# A minibinder against a PfkB carbohydrate kinase domain

The target is a carbohydrate kinase PfkB domain-containing protein from Clostridiaceae, or possibly one domain of it.

Target sequence: MNRVCVLGSINMDLVINSKRIPRVGETVLAKEFRKIPGGKGANQAVAARRLGCEVYMLGKVGVDDNGRILMEALKGDGINLDYILKDDDNPTGMAIINVDDQGNNSITVVPGANMTISRNDFDKTVEIIKNSKIVIAQFETPKEITKVHLNLPRNMGQLLY

Starting binder: MTEEELVKKFKKVMLEEFPDEFDGDFDFDPDLLEEMGIFILDDSPEDFFLAMYIVALSMNGKEVSYDNFEEVKKAYKEFLEKVKKQ

Structure prediction before any mutation:
Amino acid sequence: MNRVCVLGSINMDLVINSKRIPRVGETVLAKEFRKIPGGKGANQAVAARRLGCEVYMLGKVGVDDNGRILMEALKGDGINLDYILKDDDNPTGMAIINVDDQGNNSITVVPGANMTISRNDFDKTVEIIKNSKIVIAQFETPKEITKVHLNLPRNMGQLLY
Amino acid sequence: MTEEELVKKFKKVMLEEFPDEFDGDFDFDPDLLEEMGIFILDDSPEDFFLAMYIVALSMNGKEVSYDNFEEVKKAYKEFLEKVKKQ
Repeated sequence: MNRVCVLGSINMDLVINSKRIPRVGETVLAKEFRKIPGGKGANQAVAARRLGCEVYMLGKVGVDDNGRILMEALKGDGINLDYILKDDDNPTGMAIINVDDQGNNSITVVPGANMTISRNDFDKTVEIIKNSKIVIAQFETPKEITKVHLNLPRNMGQLLY
Repeated sequence: MTEEELVKKFKKVMLEEFPDEFDGDFDFDPDLLEEMGIFILDDSPEDFFLAMYIVALSMNGKEVSYDNFEEVKKAYKEFLEKVKKQ
């Protein structure tokens, strides 16, 4: 079984359908509201799991309902959560997505806990990263921290400095 | 088959299967891999193919369920067989 580590974003997408996207100062009633698990990192972890890989998700969520729901969804897919960290001060990442009847959208992103991953947070991940065949890391997390923790063969060592 | 020939066949099959996710001229090169966020610890074309397929599948927008796992694994095996054929 191929071990894949995914370092990246874990988001709740808040999808709002309305007749039109609100203008500045305008109040519009939504037709429908849905929460959809998302985030590039989480989506890649799920894709790798569907391919039969042994998957570790490396990321950070808030101490909130969205974080709990996203963790439960990832666990239900059989993804290892031992390296998902919790942020006491910032919310779980969110994308607020307005969609109108014409298919236009507007998106506001709240990065939340995704942007608070520190060097100390990553120190615990070094061994799992070193023992993985593939590491997929997105730049939605602090790029400098990601590059420091990846020890790659061939020319990829240049990318970590 | 040489590694270069294998990668060319891989690119062709990827563009056929994921035409919306990739265009034209992606290469197996470290600068492109960094832009895509892919780090492969073994210097292996097979690991590159798997990593690229994971990314393509994640962009495809389809919901993942446990009922689809065997179909997805079968699809990847068939993809690899296409890459290996002459």

The site combines a target helix bearing Gln44, Ala47, Ala48 and Leu51 with a strand running from Ile134 to Ala137. The starting binder pairs its own strand with the target's, lays its third helix across both elements, and rests its fourth against the target helix.

All structures and effects on binding described here are computed, not measured. Each step edits the template, meaning the best design so far.

## 1. Glu35 to Leu, Leu50 to Ile, Tyr66 to Phe

Binder Glu35, in the second helix, grazes target Phe139. Third-helix Leu50 lies against target Asn2, Cys53 and Ile134, and loop Tyr66 against Gly76 and Asp77. After these edits, the binder is predicted to hold the target far more loosely than the template does. No reliable pose emerges to show which edit is responsible, and all are dropped.

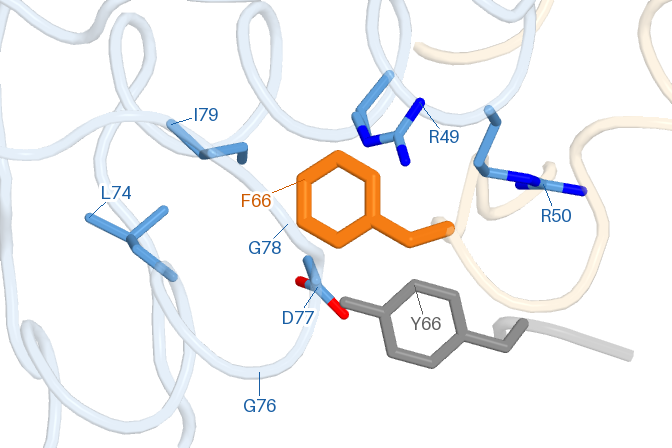
Tyr66 to Phe, overlaid on the earlier pose near target Arg50, Gly76 and Asp77, with the old side chain gray, the new orange and target residues blue. Each close-up shows one of several predicted models, with close polar atoms joined by dashes; the description keeps to bonds found in a majority of the models.

## 2. Leu57 to Ile, Glu63 to Gln, Asn68 to Tyr

In the binder's third helix, Leu57 meets target Ala47 and Leu51, and Glu63 brushes Arg50; loop Asn68 has no lasting contact. The prediction is a worse binder, so the template stays. Ile57 only skims its partners, while Gln63 and Tyr68 find none. Branching nearer the backbone may cost residue 57 its reach, though that edit is not isolated.

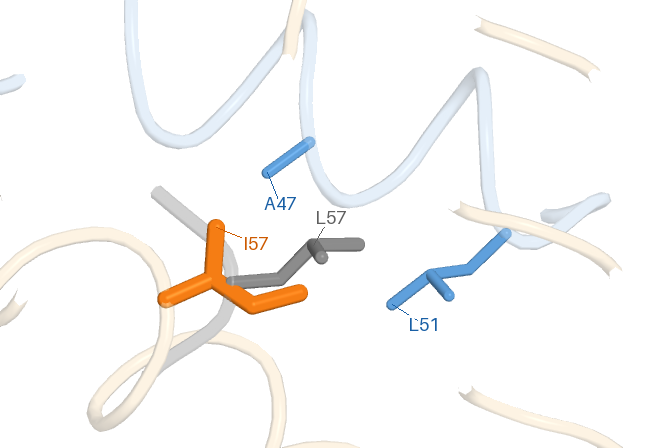
Leu57 to Ile, beside target Ala47 and Leu51.

## 3. Asp47 to Gln, Leu50 to Tyr, Phe69 to Glu

Binder Asp47, in the third helix, forms a salt bridge with target Lys133 and, like Leu50, touches Ile134. Fourth-helix Phe69 rests on target Arg49 and Arg50. The edits are predicted to reduce affinity sharply and are discarded. No dependable pose results; a lost charge pair, crowding and lost aromatic packing are all possible causes.

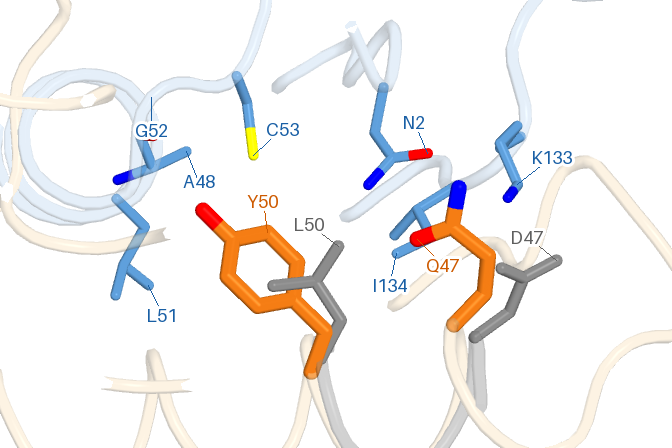
Leu50 to Tyr and Asp47 to Gln, overlaid on the earlier pose near target Asn2, Cys53, Lys133 and Ile134.

## 4. Phe39 to Tyr, Asp42 to Val, Val64 to Phe

On the binder's strand, Phe39 pairs backbones with target Val135 and touches Leu150 and Leu152. In the loops, Asp42 grazes target Lys133 and Val64 meets Arg50. After these edits, the modelled binder holds on more tightly, and it becomes the template.

The pose shifts: Tyr39 now pairs with target Ala137, and binder Leu41 with Val135 instead of Lys133. Tyr39 also lies against target Phe139, Lys147 and Leu150 and hydrogen-bonds to Asn151. Val42 meets target Ile134, while Phe64 has no steady partner. The new strand register and added nonpolar contact plausibly help, but no single edit can take the credit.

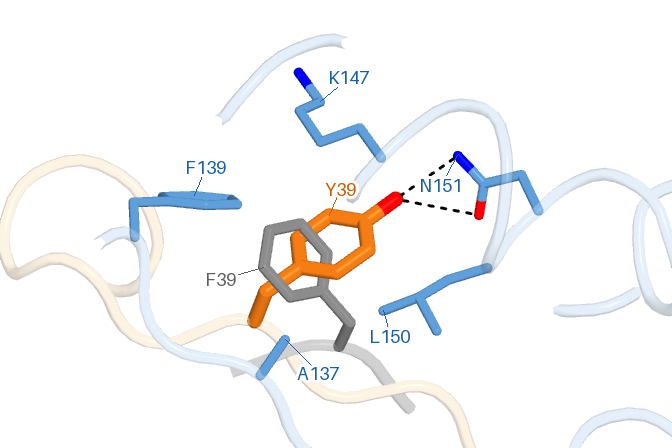
Phe39 to Tyr, with the old binder overlaid on the new pose, among target Ala137, Phe139, Lys147, Leu150 and Asn151.

## 5. Ala51 to Met, Val72 to Tyr, Lys73 to Tyr

Binder Ala51, in the third helix, faces target Ile134 and Ile136. In the fourth, Val72 touches target Arg50 and Leu51, and Lys73 touches Leu51. The computed result is a far worse binder, and the template stands. The pose is uncertain, but three bulkier side chains may overfill the interface.

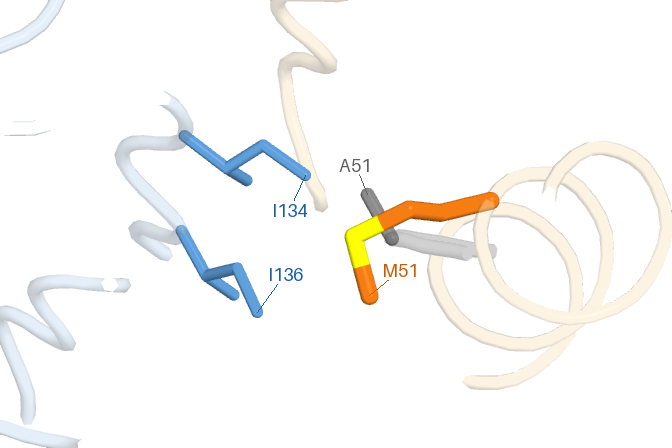
Ala51 to Met, beside target Ile134 and Ile136.

## 6. Ser58 to Tyr

Binder Ser58, in the third helix, sits against target Asn43 and Gln44. The edit is predicted to reduce affinity and is not kept. Tyr58 has the same partners, so the ring probably adds bulk where a small polar group already suffices.

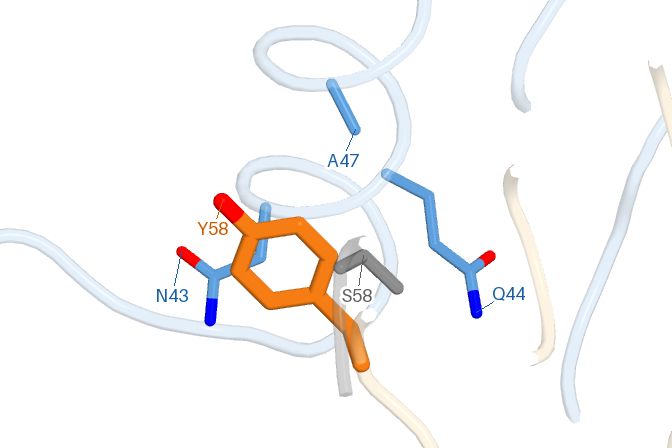
Ser58 to Tyr, near target Asn43, Gln44 and Ala47.

## 7. Leu41 to Trp

Binder Leu41 bonds to the backbone of target Val135 and touches Leu150. After the edit, the binder is expected to hold on about as tightly as the template, which is retained. Trp41 keeps the backbone bond and contacts target Val135 and Met156, while binder Tyr39 loses its bond to Asn151. This strand position apparently has room for a larger hydrophobic group.

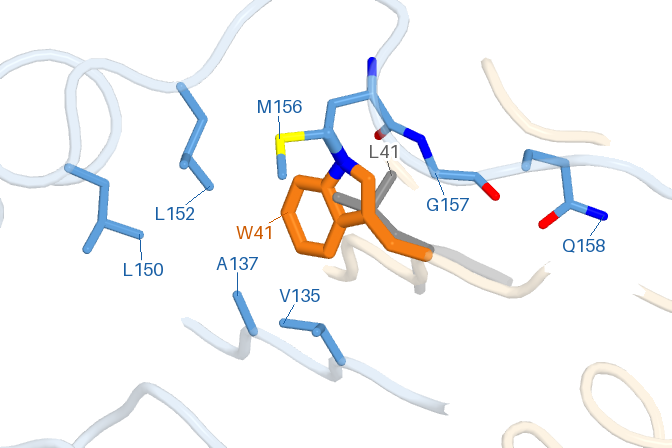
Leu41 to Trp, among target Val135, Leu150 and Met156.

## 8. Ile40 to Met, Ile54 to Phe, Tyr66 to Phe

Ile40, on the binder's strand, touches target Ile136 and Leu160. Third-helix Ile54 nestles among target Val4, Gln44, Ala48 and Ile136, and Tyr66 makes a backbone hydrogen bond to Arg50. The prediction is a much worse binder, and the edits are dropped. With no trustworthy pose, crowding at the enclosed position 54 is only a conjecture.

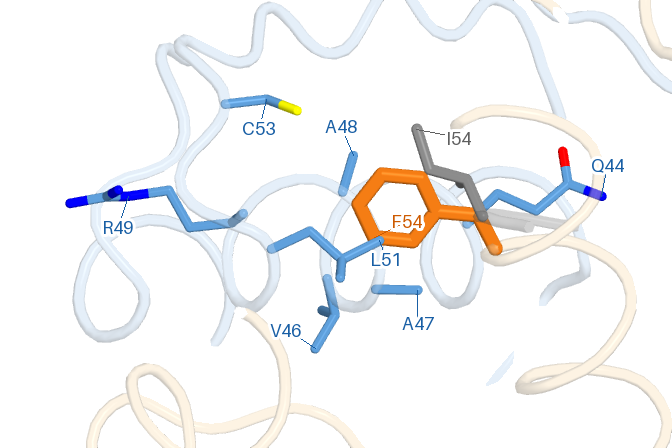
Ile54 to Phe, overlaid on the earlier pose near target Gln44, Ala48 and Leu51.

## 9. Leu33 to His

Binder Leu33, in the second helix, has no steady target contact. The edit is predicted to reduce affinity, leaving the template unchanged. His33 just reaches target Phe139, and binder Tyr39 loses its bond to Asn151. That loss carries no evident penalty in step 7, so the contacts leave this result unexplained.

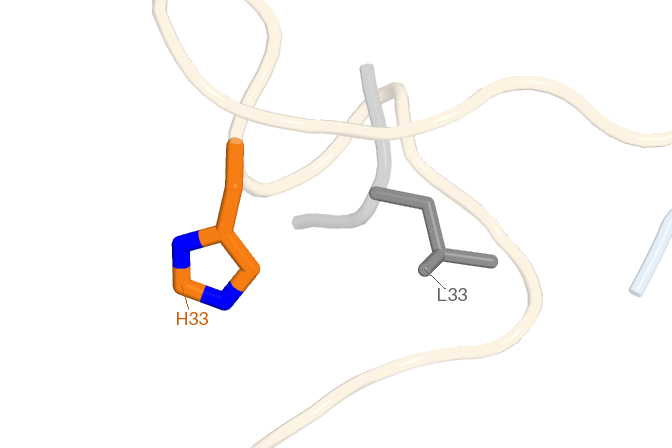
Leu33 to His, with the old binder overlaid on the new pose and no target residue close enough to draw.

## 10. Leu50 to Phe

Binder Leu50 touches target Asn2 and Ile134. After the edit, the modelled binder holds on more loosely, so leucine stays. Phe50 keeps target Ile134 but trades Asn2 for Leu51 and Cys53, and contacts along the binder's strand rearrange. The ring may disturb how helix and strand seat together.

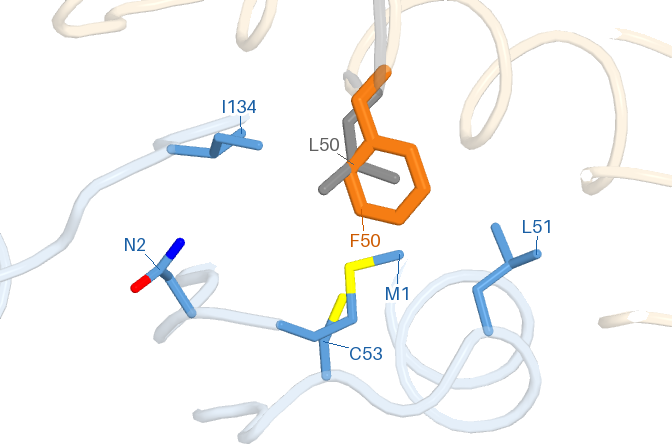
Leu50 to Phe, among target Asn2, Leu51, Cys53 and Ile134.

## 11. Val72 to Lys

Binder Val72 rests on target Arg50 and Leu51. The prediction is essentially no change in binding, and the template remains. Lys72 only brushes those residues, while binder Leu41 gains target Gln158 and Phe64 gains Ala47. Either close packing here matters little, or the gains compensate.

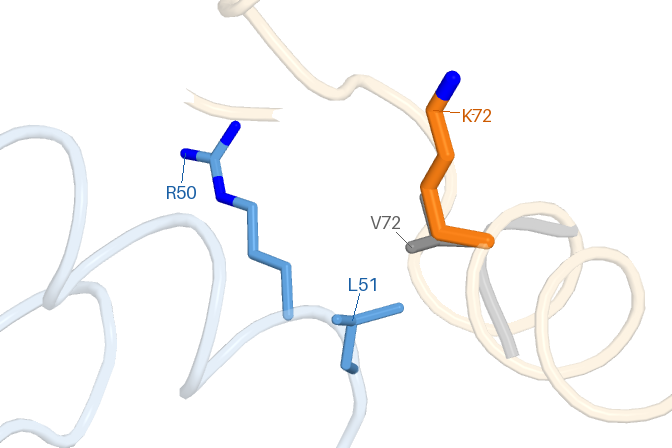
Val72 to Lys, beside target Arg50 and Leu51.

## 12. Leu32 to Ile

Binder Leu32, in the second helix, makes no lasting target contact. The edit is predicted to enhance affinity and joins the template. Ile32 has no steady partner either, and binder Ile40 and Ile54 lose target Ile136 and Val4, respectively. Contacts do not explain the gain; an effect within the binder's fold is possible.

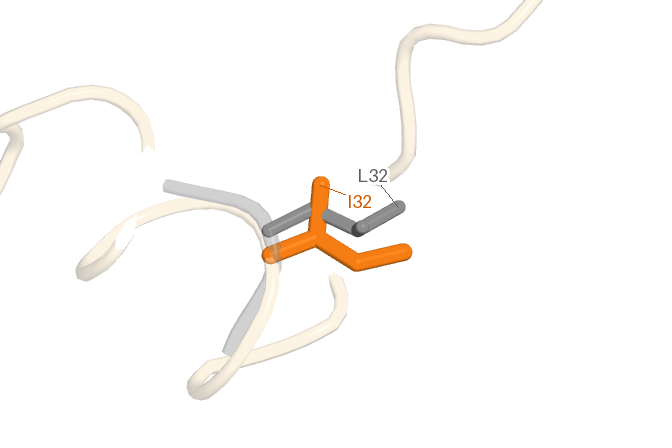
Leu32 to Ile, with no target residue close enough to draw.

## 13. Ser44 to Ala, Tyr53 to Phe, Tyr66 to Val

Binder loop residues Ser44 and Tyr66 graze target Tyr161 and Arg50, respectively, while third-helix Tyr53 lies on Leu51. After these edits, the binder is predicted to hold on far more loosely, and none is kept. Ala44 brushes target Leu159, Phe53 retains Leu51, and Val66 loses touch. Elsewhere, binder Glu34 loses its packing against target Phe139 and Lys143, which may contribute, though the responsible edit is unknown.

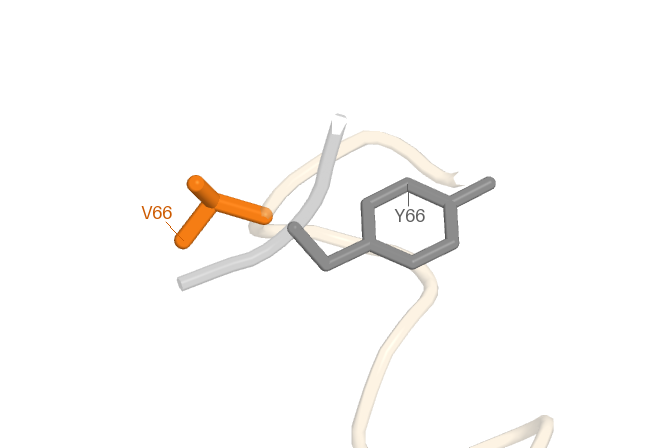
Tyr66 to Val, with the old binder overlaid on the new pose and no target residue close enough to draw.

## 14. Leu41 to Gln, Leu50 to Val, Phe69 to Tyr

Binder Leu41 contacts target Val135, Leu150 and Arg154; Leu50 meets Asn2 and Ile134; Phe69 covers Arg49 and Arg50. The edits are predicted to reduce affinity greatly and are set aside. In a shifted pose, Gln41 keeps only its backbone bond and target Leu150, and Val50 only Ile134. Tyr69 moves to target Asn2, Cys53 and Ile134 and pairs backbones with Leu51. Thinner hydrophobic packing may let the binder slide.

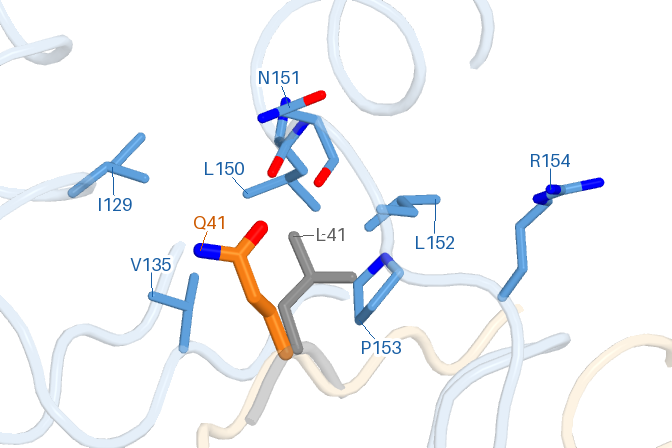
Leu41 to Gln, among target Val135, Leu150 and Arg154.

## 15. Lys73 to Gln

Binder Lys73, in the fourth helix, touches target Leu51. The computed result is a better binder, which becomes the template. Gln73 keeps the same contact, so packing offers no explanation. Removing a positive charge near target Arg50 may ease repulsion.

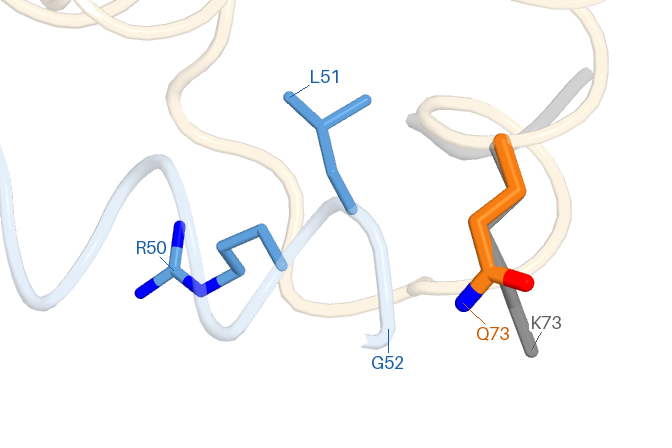
Lys73 to Gln, near target Arg50, Leu51 and Gly52.

## What the target asks of a binder

The best design carries Leu32 to Ile, Phe39 to Tyr, Asp42 to Val, Val64 to Phe and Lys73 to Gln. It is predicted to bind far better than the start, with a confidently modelled interface.

Final binder: MTEEELVKKFKKVMLEEFPDEFDGDFDFDPDILEEMGIYILVDSPEDFFLAMYIVALSMNGKEFSYDNFEEVQKAYKEFLEKVKKQ

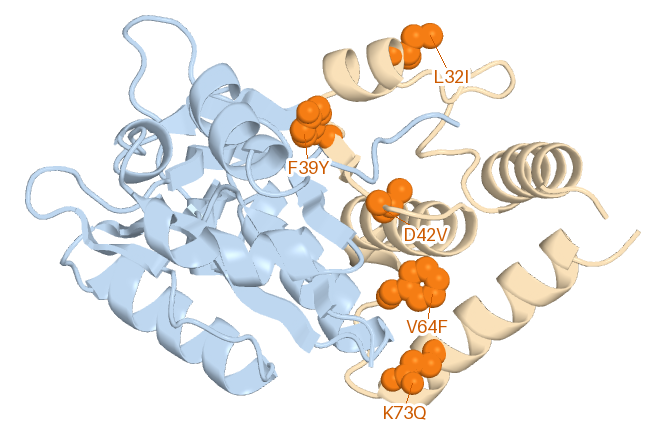
The final complex, with the target pale blue, the binder pale orange and side chains that differ from the start as orange spheres.

The predictions favor a binder strand that pairs with target Val135 and Ala137, carrying tyrosine at 39 and hydrophobic residues at 41 and 42. Acidic binder residues flank it: Glu34 forms salt bridges with target Lys143 and Lys147, Asp43 with Arg154, and Asp47 with Lys133.

On the binder's third helix, they favor aliphatic Leu50, Ile54 and Leu57 beside small Ala51 and Ser58. On the fourth, Phe69 and neutral Gln73 cover target Arg49 to Leu51. Binder Ile32 is preferred despite lacking a steady contact.

Single edits argue against aromatic rings at binder positions 50 and 58 and histidine at 33. Grouped edits caution, less certainly, against enlarging 51 or 54, making 41 polar, or replacing Tyr66 or Phe69.